Designing a minibinder for a bacterial Pleckstrin homology domain-containing protein

Target: MADVIYDNKSQLEQVQSGLLEGETIIAVYDAIGVGTGFLGLTTRRIILQDKSFVGKKFAITSIPYSKVSSVSVVSNKSWAGQFFSSGEIAITVGQHVYEVEFRGSDKAHHAHNLILSLAS

Starting binder: SEEIIEMPARYFREVRRDLPRIIRMAREEGAEVEVLEFGPYRIILRVIYEEDGVTRVENVILRVKPN

Modelled complex:
Amino acid sequence: MADVIYDNKSQLEQVQSGLLEGETIIAVYDAIGVGTGFLGLTTRRIILQDKSFVGKKFAITSIPYSKVSSVSVVSNKSWAGQFFSSGEIAITVGQHVYEVEFRGSDKAHHAHNLILSLAS
Amino acid sequence: SEEIIEMPARYFREVRRDLPRIIRMAREEGAEVEVLEFGPYRIILRVIYEEDGVTRVENVILRVKPN
Repeated sequence: MADVIYDNKSQLEQVQSGLLEGETIIAVYDAIGVGTGFLGLTTRRIILQDKSFVGKKFAITSIPYSKVSSVSVVSNKSWAGQFFSSGEIAITVGQHVYEVEFRGSDKAHHAHNLILSLAS
Repeated sequence: SEEIIEMPARYFREVRRDLPRIIRMAREEGAEVEVLEFGPYRIILRVIYEEDGVTRVENVILRVKPN
């Protein structure tokens, strides 16, 4: 997977171990908010790791792109924001909203645009 | 004027570590940057830059967001 975008090899390997037949990974981004692990984007779905549970428990949520109602990006547009801000996306699936924060606005915009492209 | 930018603790530590490089990038774009405070959980910068022909002076407070 020479062209796969990833922040952390362990997270990439975790996503690789659960791939469906014919499914390929596009990106695996480390999430930097409290209680989040990573956001994985494949040719078929969004894979979200949630680490907010007590102890060593975590959840993996798979969201097929066809189930995404909307995706938004929130970034700081101020002069200072271009140098210092993190970036955030919100993914709406029915009545649920998944918020994921990344290192820098460029990753948030990339994830937003990719999800939008695959969900439409 | 004043702007507050909050961020997760992990990212704040990365920004703090990389602050000299980030300030250099801002200065290359024509800004003046002065470090007023450089602490383990917040940083205060004074920045002077031009936007739409107007010189702007801001205090930028970088800090760790609450858990």

No binding has been measured: the structures and outcomes here are all computed predictions.

1. Problem: You are considering a design that changes the binder's P to L at position 8, in a loop. Does it bind better or worse than the start? Solution: Worse; predicted binding drops. Neither design is placed reliably on the target, so contacts cannot say why. The starting binder remains the working design.

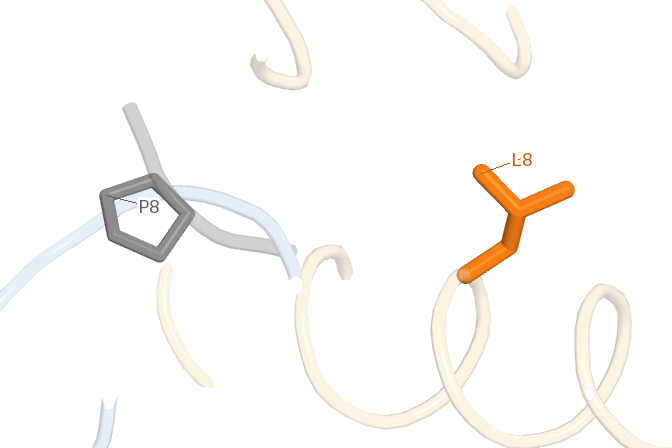
P to L at position 8 is shown with the old binder laid onto the new pose, the old side chain gray and the new orange; target residues, blue in close-ups, are too distant to appear. The close-ups each come from a single predicted structure, whose polar contacts are dashed; some don't hold up in repeat predictions, and the text doesn't count them.

2. Problem: Would changing I to L at position 22, in the helix, outcompete the working design? Solution: Plausibly not; they look evenly matched in the prediction. L22 rests against target F84, whereas I22 has no dependable placement. The change is not kept.

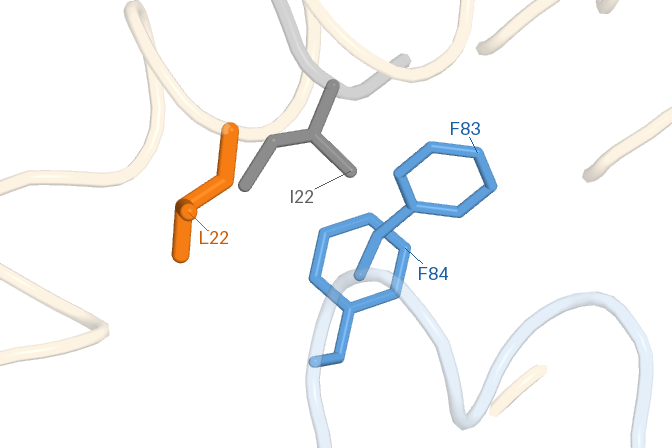
I to L at position 22 is shown with target F83 and F84.

3. Problem: Should you prioritize A to E at position 26, in the helix? Solution: No; predicted binding falls, so A26 stays. The change adds a negative charge, but neither design docks clearly enough to explain the loss.

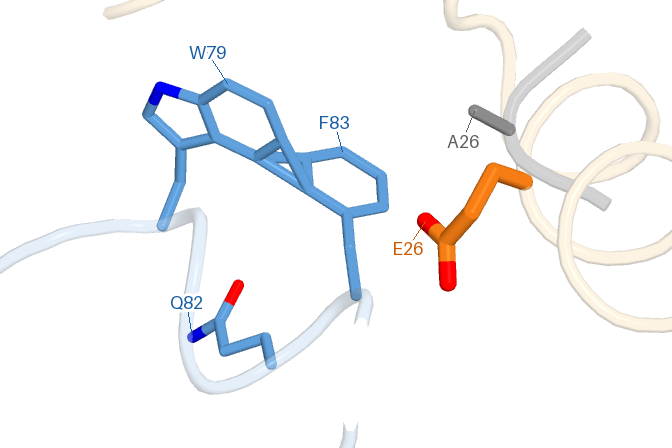
A to E at position 26 is shown with target W79, Q82 and F83.

4. Problem: Do two helix changes, Y to E at position 11 and I to L at position 22, make a better binder? Solution: No, it is predicted to be comparable. Contacts are uncertain before and after, and neither change is kept.

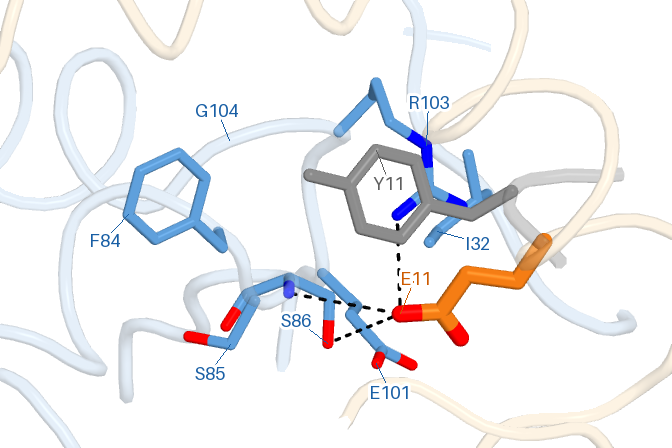
Y to E at position 11 is shown with target residues including I32, S86 and R103.

5. Problem: Does L to H at position 62, in the fourth strand, help or hurt binding? Solution: It hurts; computed binding drops, and L62 stays. Histidine is more polar than leucine, but with both poses uncertain the cause is unresolved.

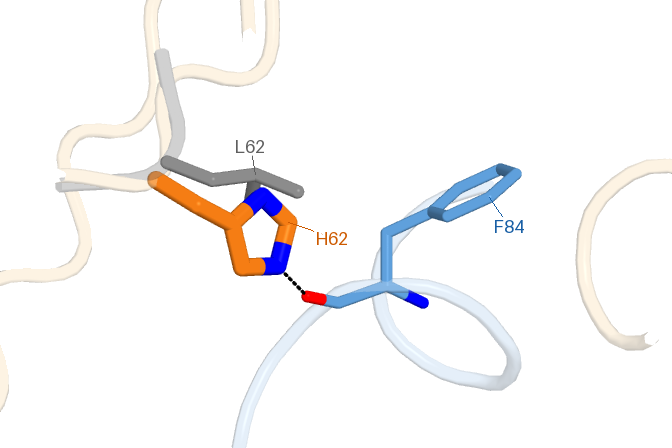
L to H at position 62 is shown with target F84, the old binder laid onto the new pose.

6. Problem: Would Y to W at position 49, in the third strand, outcompete the working design? Solution: Plausibly not; predicted binding is about level. Neither aromatic ring yields a trustworthy pose, and Y49 stays.

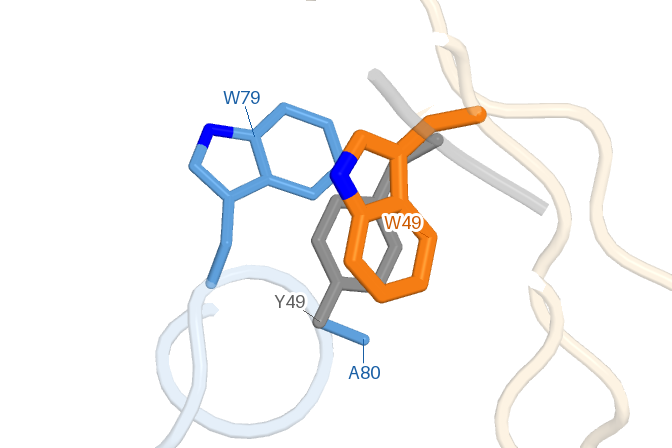
Y to W at position 49 is shown with target W79 and A80, the old binder laid onto the new pose.

7. Problem: Does A to L at position 26 deserve priority? Solution: No; expected binding falls. The larger nonpolar side chain leaves the binder's placement as unsettled as before, and the change is dropped.

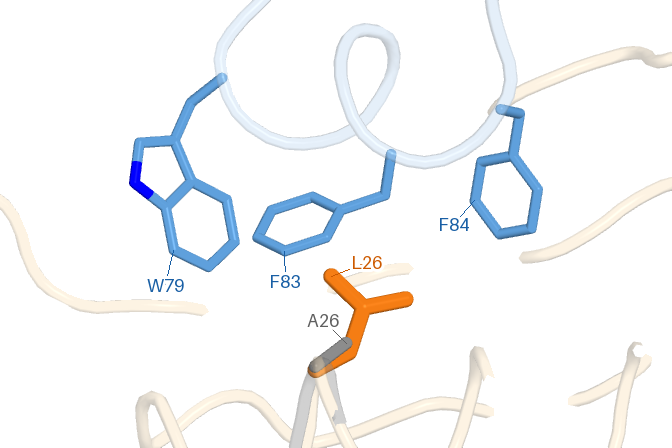
A to L at position 26 is shown with target W79, F83 and F84, the old binder laid onto the new pose.

8. Problem: Is the binder better with E to W at position 29, in the helix, and V to Y at position 60, in the fourth strand? Solution: No, it is predicted to be worse. Both changes add bulk, but they come together and without reliable contacts, so neither can be singled out. Both are dropped.

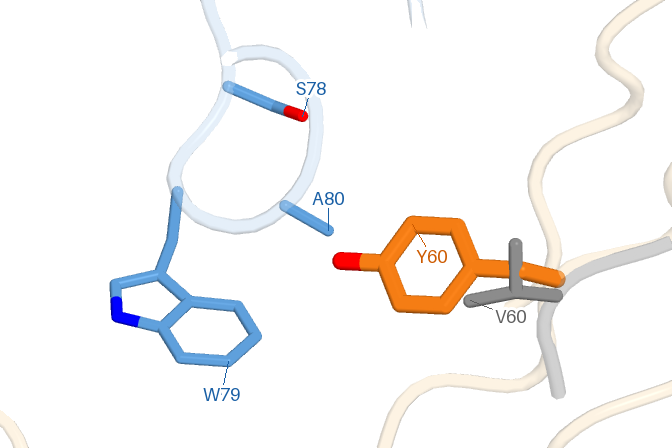
V to Y at position 60 is shown with target S78, W79 and A80, the old binder laid onto the new pose.

9. Problem: If you order a design with L to M at position 62, should you expect better or worse binding? Solution: Worse; modelled binding drops. Methionine keeps the position nonpolar, and the uncertain poses offer no explanation. L62 stays.

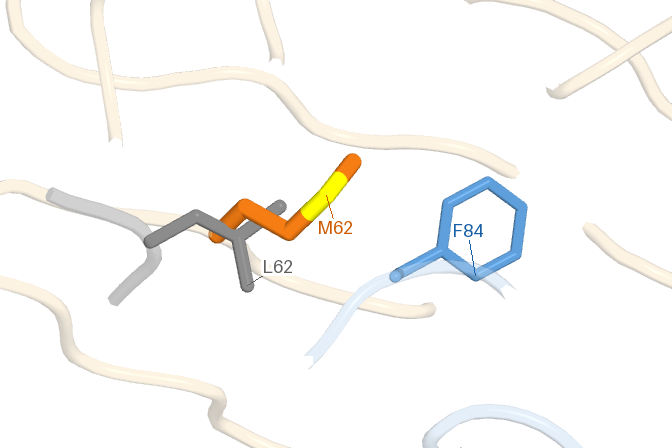
L to M at position 62 is shown with target F84.

10. Problem: Would L to F at position 45, in the third strand, outcompete the working design? Solution: No, the prediction suggests it would lose. There are no dependable contacts to compare, and L45 stays.

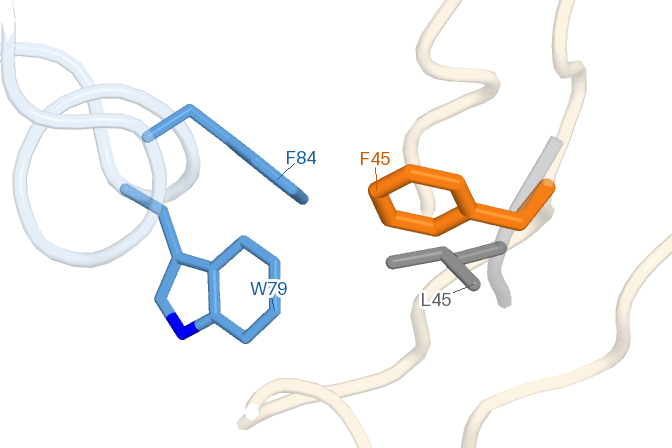
L to F at position 45 is shown with target W79 and F84.

11. Problem: Should you prioritize E to D at position 3, in the first strand, together with A to M at position 26? Solution: Yes; predicted binding rises. The previously uncertain binder now has a defined pose: D3 hydrogen-bonds to target S78, and M26 lies against target W79, F83 and F84. Flexible, nonpolar methionine plausibly fits these rings better than charged glutamate or branched leucine, though the gain cannot be assigned to either change alone. Both enter the working design.

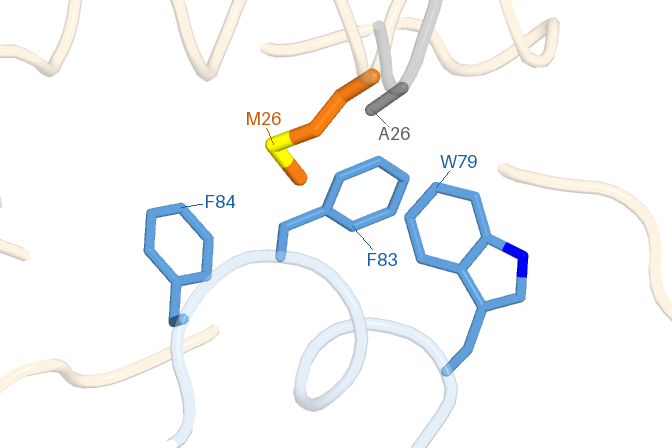
A to M at position 26 is shown with target W79, F83 and F84.

12. Problem: Does L to R at position 45 give the better binder? Solution: No, it is predicted to be far worse. L45 touches target F84 in the working design, and with R45 the pose becomes uncertain. A charge probably suits this nonpolar spot poorly, and the earlier loss with phenylalanine suggests that shape matters too. L45 stays.

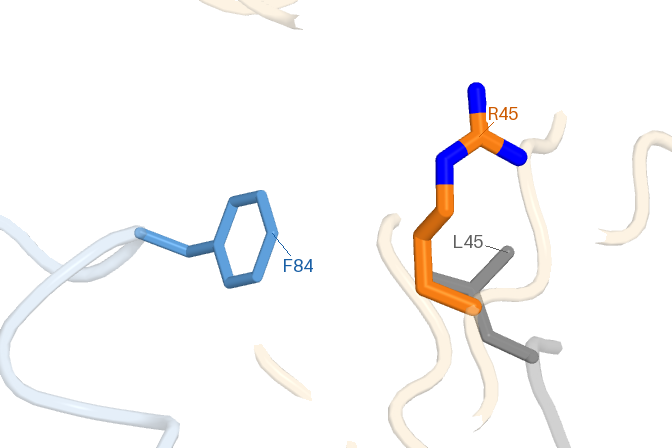
L to R at position 45 is shown with target F84.

13. Problem: Does D to L at position 3 strengthen or weaken binding? Solution: Predicted binding weakens sharply. Leucine's side chain cannot replace the hydrogen bond from D3 to target S78, and the binder loses its clear placement. That bond may help anchor the strand, and D3 stays.

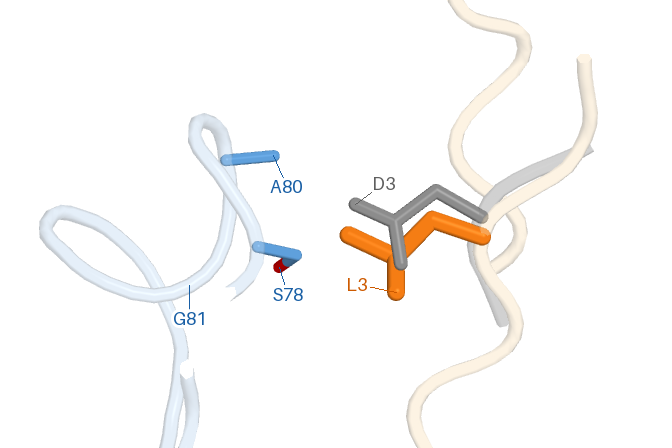
D to L at position 3 is shown with target S78, A80 and G81, the variant laid onto the earlier pose.

14. Problem: Would I to R at position 22 outcompete the working design? Solution: Yes, plausibly, and by a wide predicted margin. Like I22, R22 lies against target F84, but it also hydrogen-bonds to the backbone of target F83. Its long stem and polar tip likely do two jobs where isoleucine and leucine do one. Although binder V47 loses contact with target W79, R22 joins the working design.

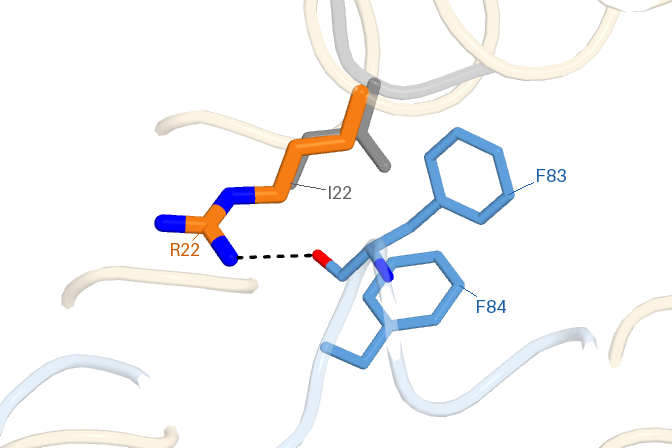
I to R at position 22 is shown with target F83 and F84.

15. Problem: Is R to H at position 22 worth prioritizing? Solution: No; computed binding falls. H22 retains both the backbone hydrogen bond to target F83 and the contact with target F84, so the contacts do not explain the difference. R22 stays.

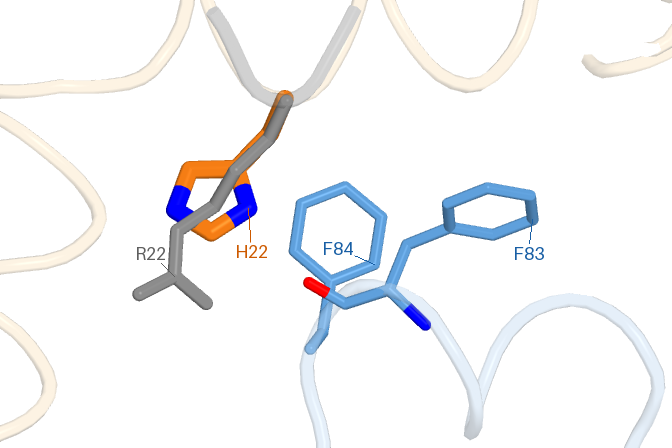
R to H at position 22 is shown with target F83 and F84.

16. Problem: Is the binder better with Y to E at position 11 and M to A at position 26? Solution: No, it is predicted to be much worse. Y11 meets target I32, S86 and R103, while E11 only grazes S86. A26 keeps target F83 but loses W79 and F84. The binder also shifts: its P8 leaves target I32 and E101, its I5 moves from target A80 to S85, its I23 meets target F84, and its R22 gains a hydrogen bond to the backbone of target R103. Lost packing is a likely cause, but the two changes cannot be separated. Neither is kept.

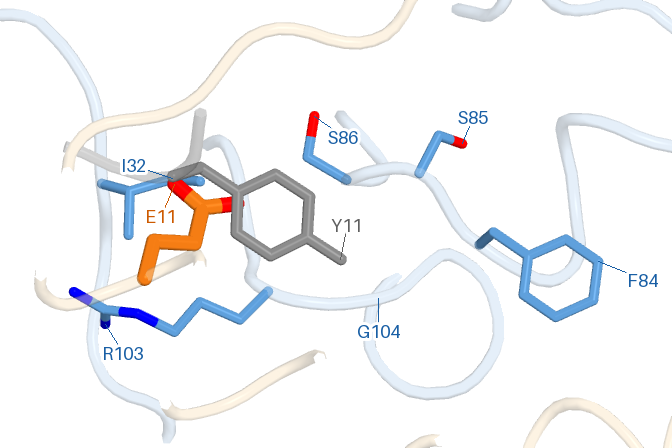
Y to E at position 11 is shown with target residues including I32, S86 and R103.

17. Problem: You are considering K to R at position 65, in a loop. Does that design bind better or worse? Solution: Better; predicted binding improves. Both side chains form a salt bridge with target E101, and binder I5 gains a contact with target S85. Arginine's broader charged group may pair more favorably with the glutamate. The change is kept.

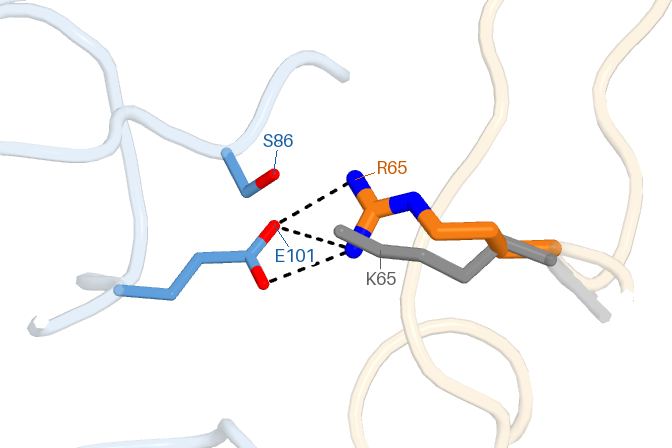
K to R at position 65 is shown with target S86 and E101.

Design 17 is the best overall. It differs from the start by carrying D3, R22, M26 and R65, and is predicted to bind far better, with a confidently modelled interface.

Final binder: SEDIIEMPARYFREVRRDLPRRIRMMREEGAEVEVLEFGPYRIILRVIYEEDGVTRVENVILRVRPN

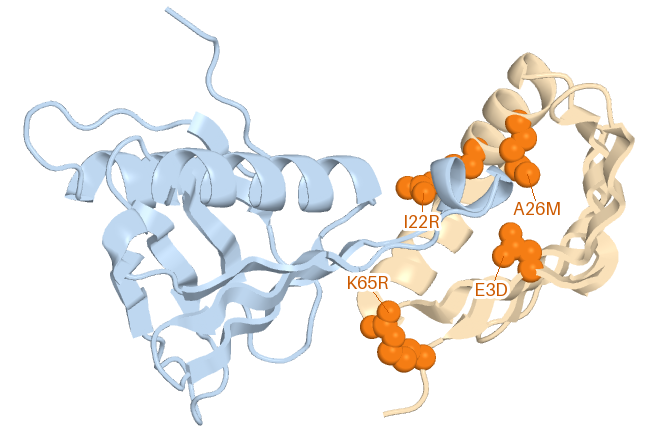
The whole final complex is shown with the target pale blue, the binder pale orange and the side chains that differ from the start as orange spheres.

The predictions favor a binder that covers the target's helical patch of W79, A80, F83 and F84 with largely nonpolar side chains. Binder M26 reaches all three rings. Binder I5, V15, L19, L45 and L62 gather around target F84, binder M25 and E29 meet target F83, binder A31 and Y49 meet target W79, and binder V60 meets target A80. Beyond this patch, binder P8 and Y11 cover target I32.

Around that packing, the predictions favor polar partners: aspartate at position 3 for target S78, arginine at 22 for the backbone of target F83, and arginine at 65 for target E101. Binder R10 and E14 add salt bridges to target D30 and R103 respectively, although R10 also sits near the like charge of R103 and neither position is varied here.

The predictions most strongly disfavor arginine at position 45, leucine at 3, and replacing Y11 and M26 together with glutamate and alanine. Histidine at 22 also falls short of arginine. With less structural support, they advise against leucine at 8, glutamate or leucine at 26, phenylalanine at 45, histidine or methionine at 62, and large aromatic side chains at 29 and 60 together.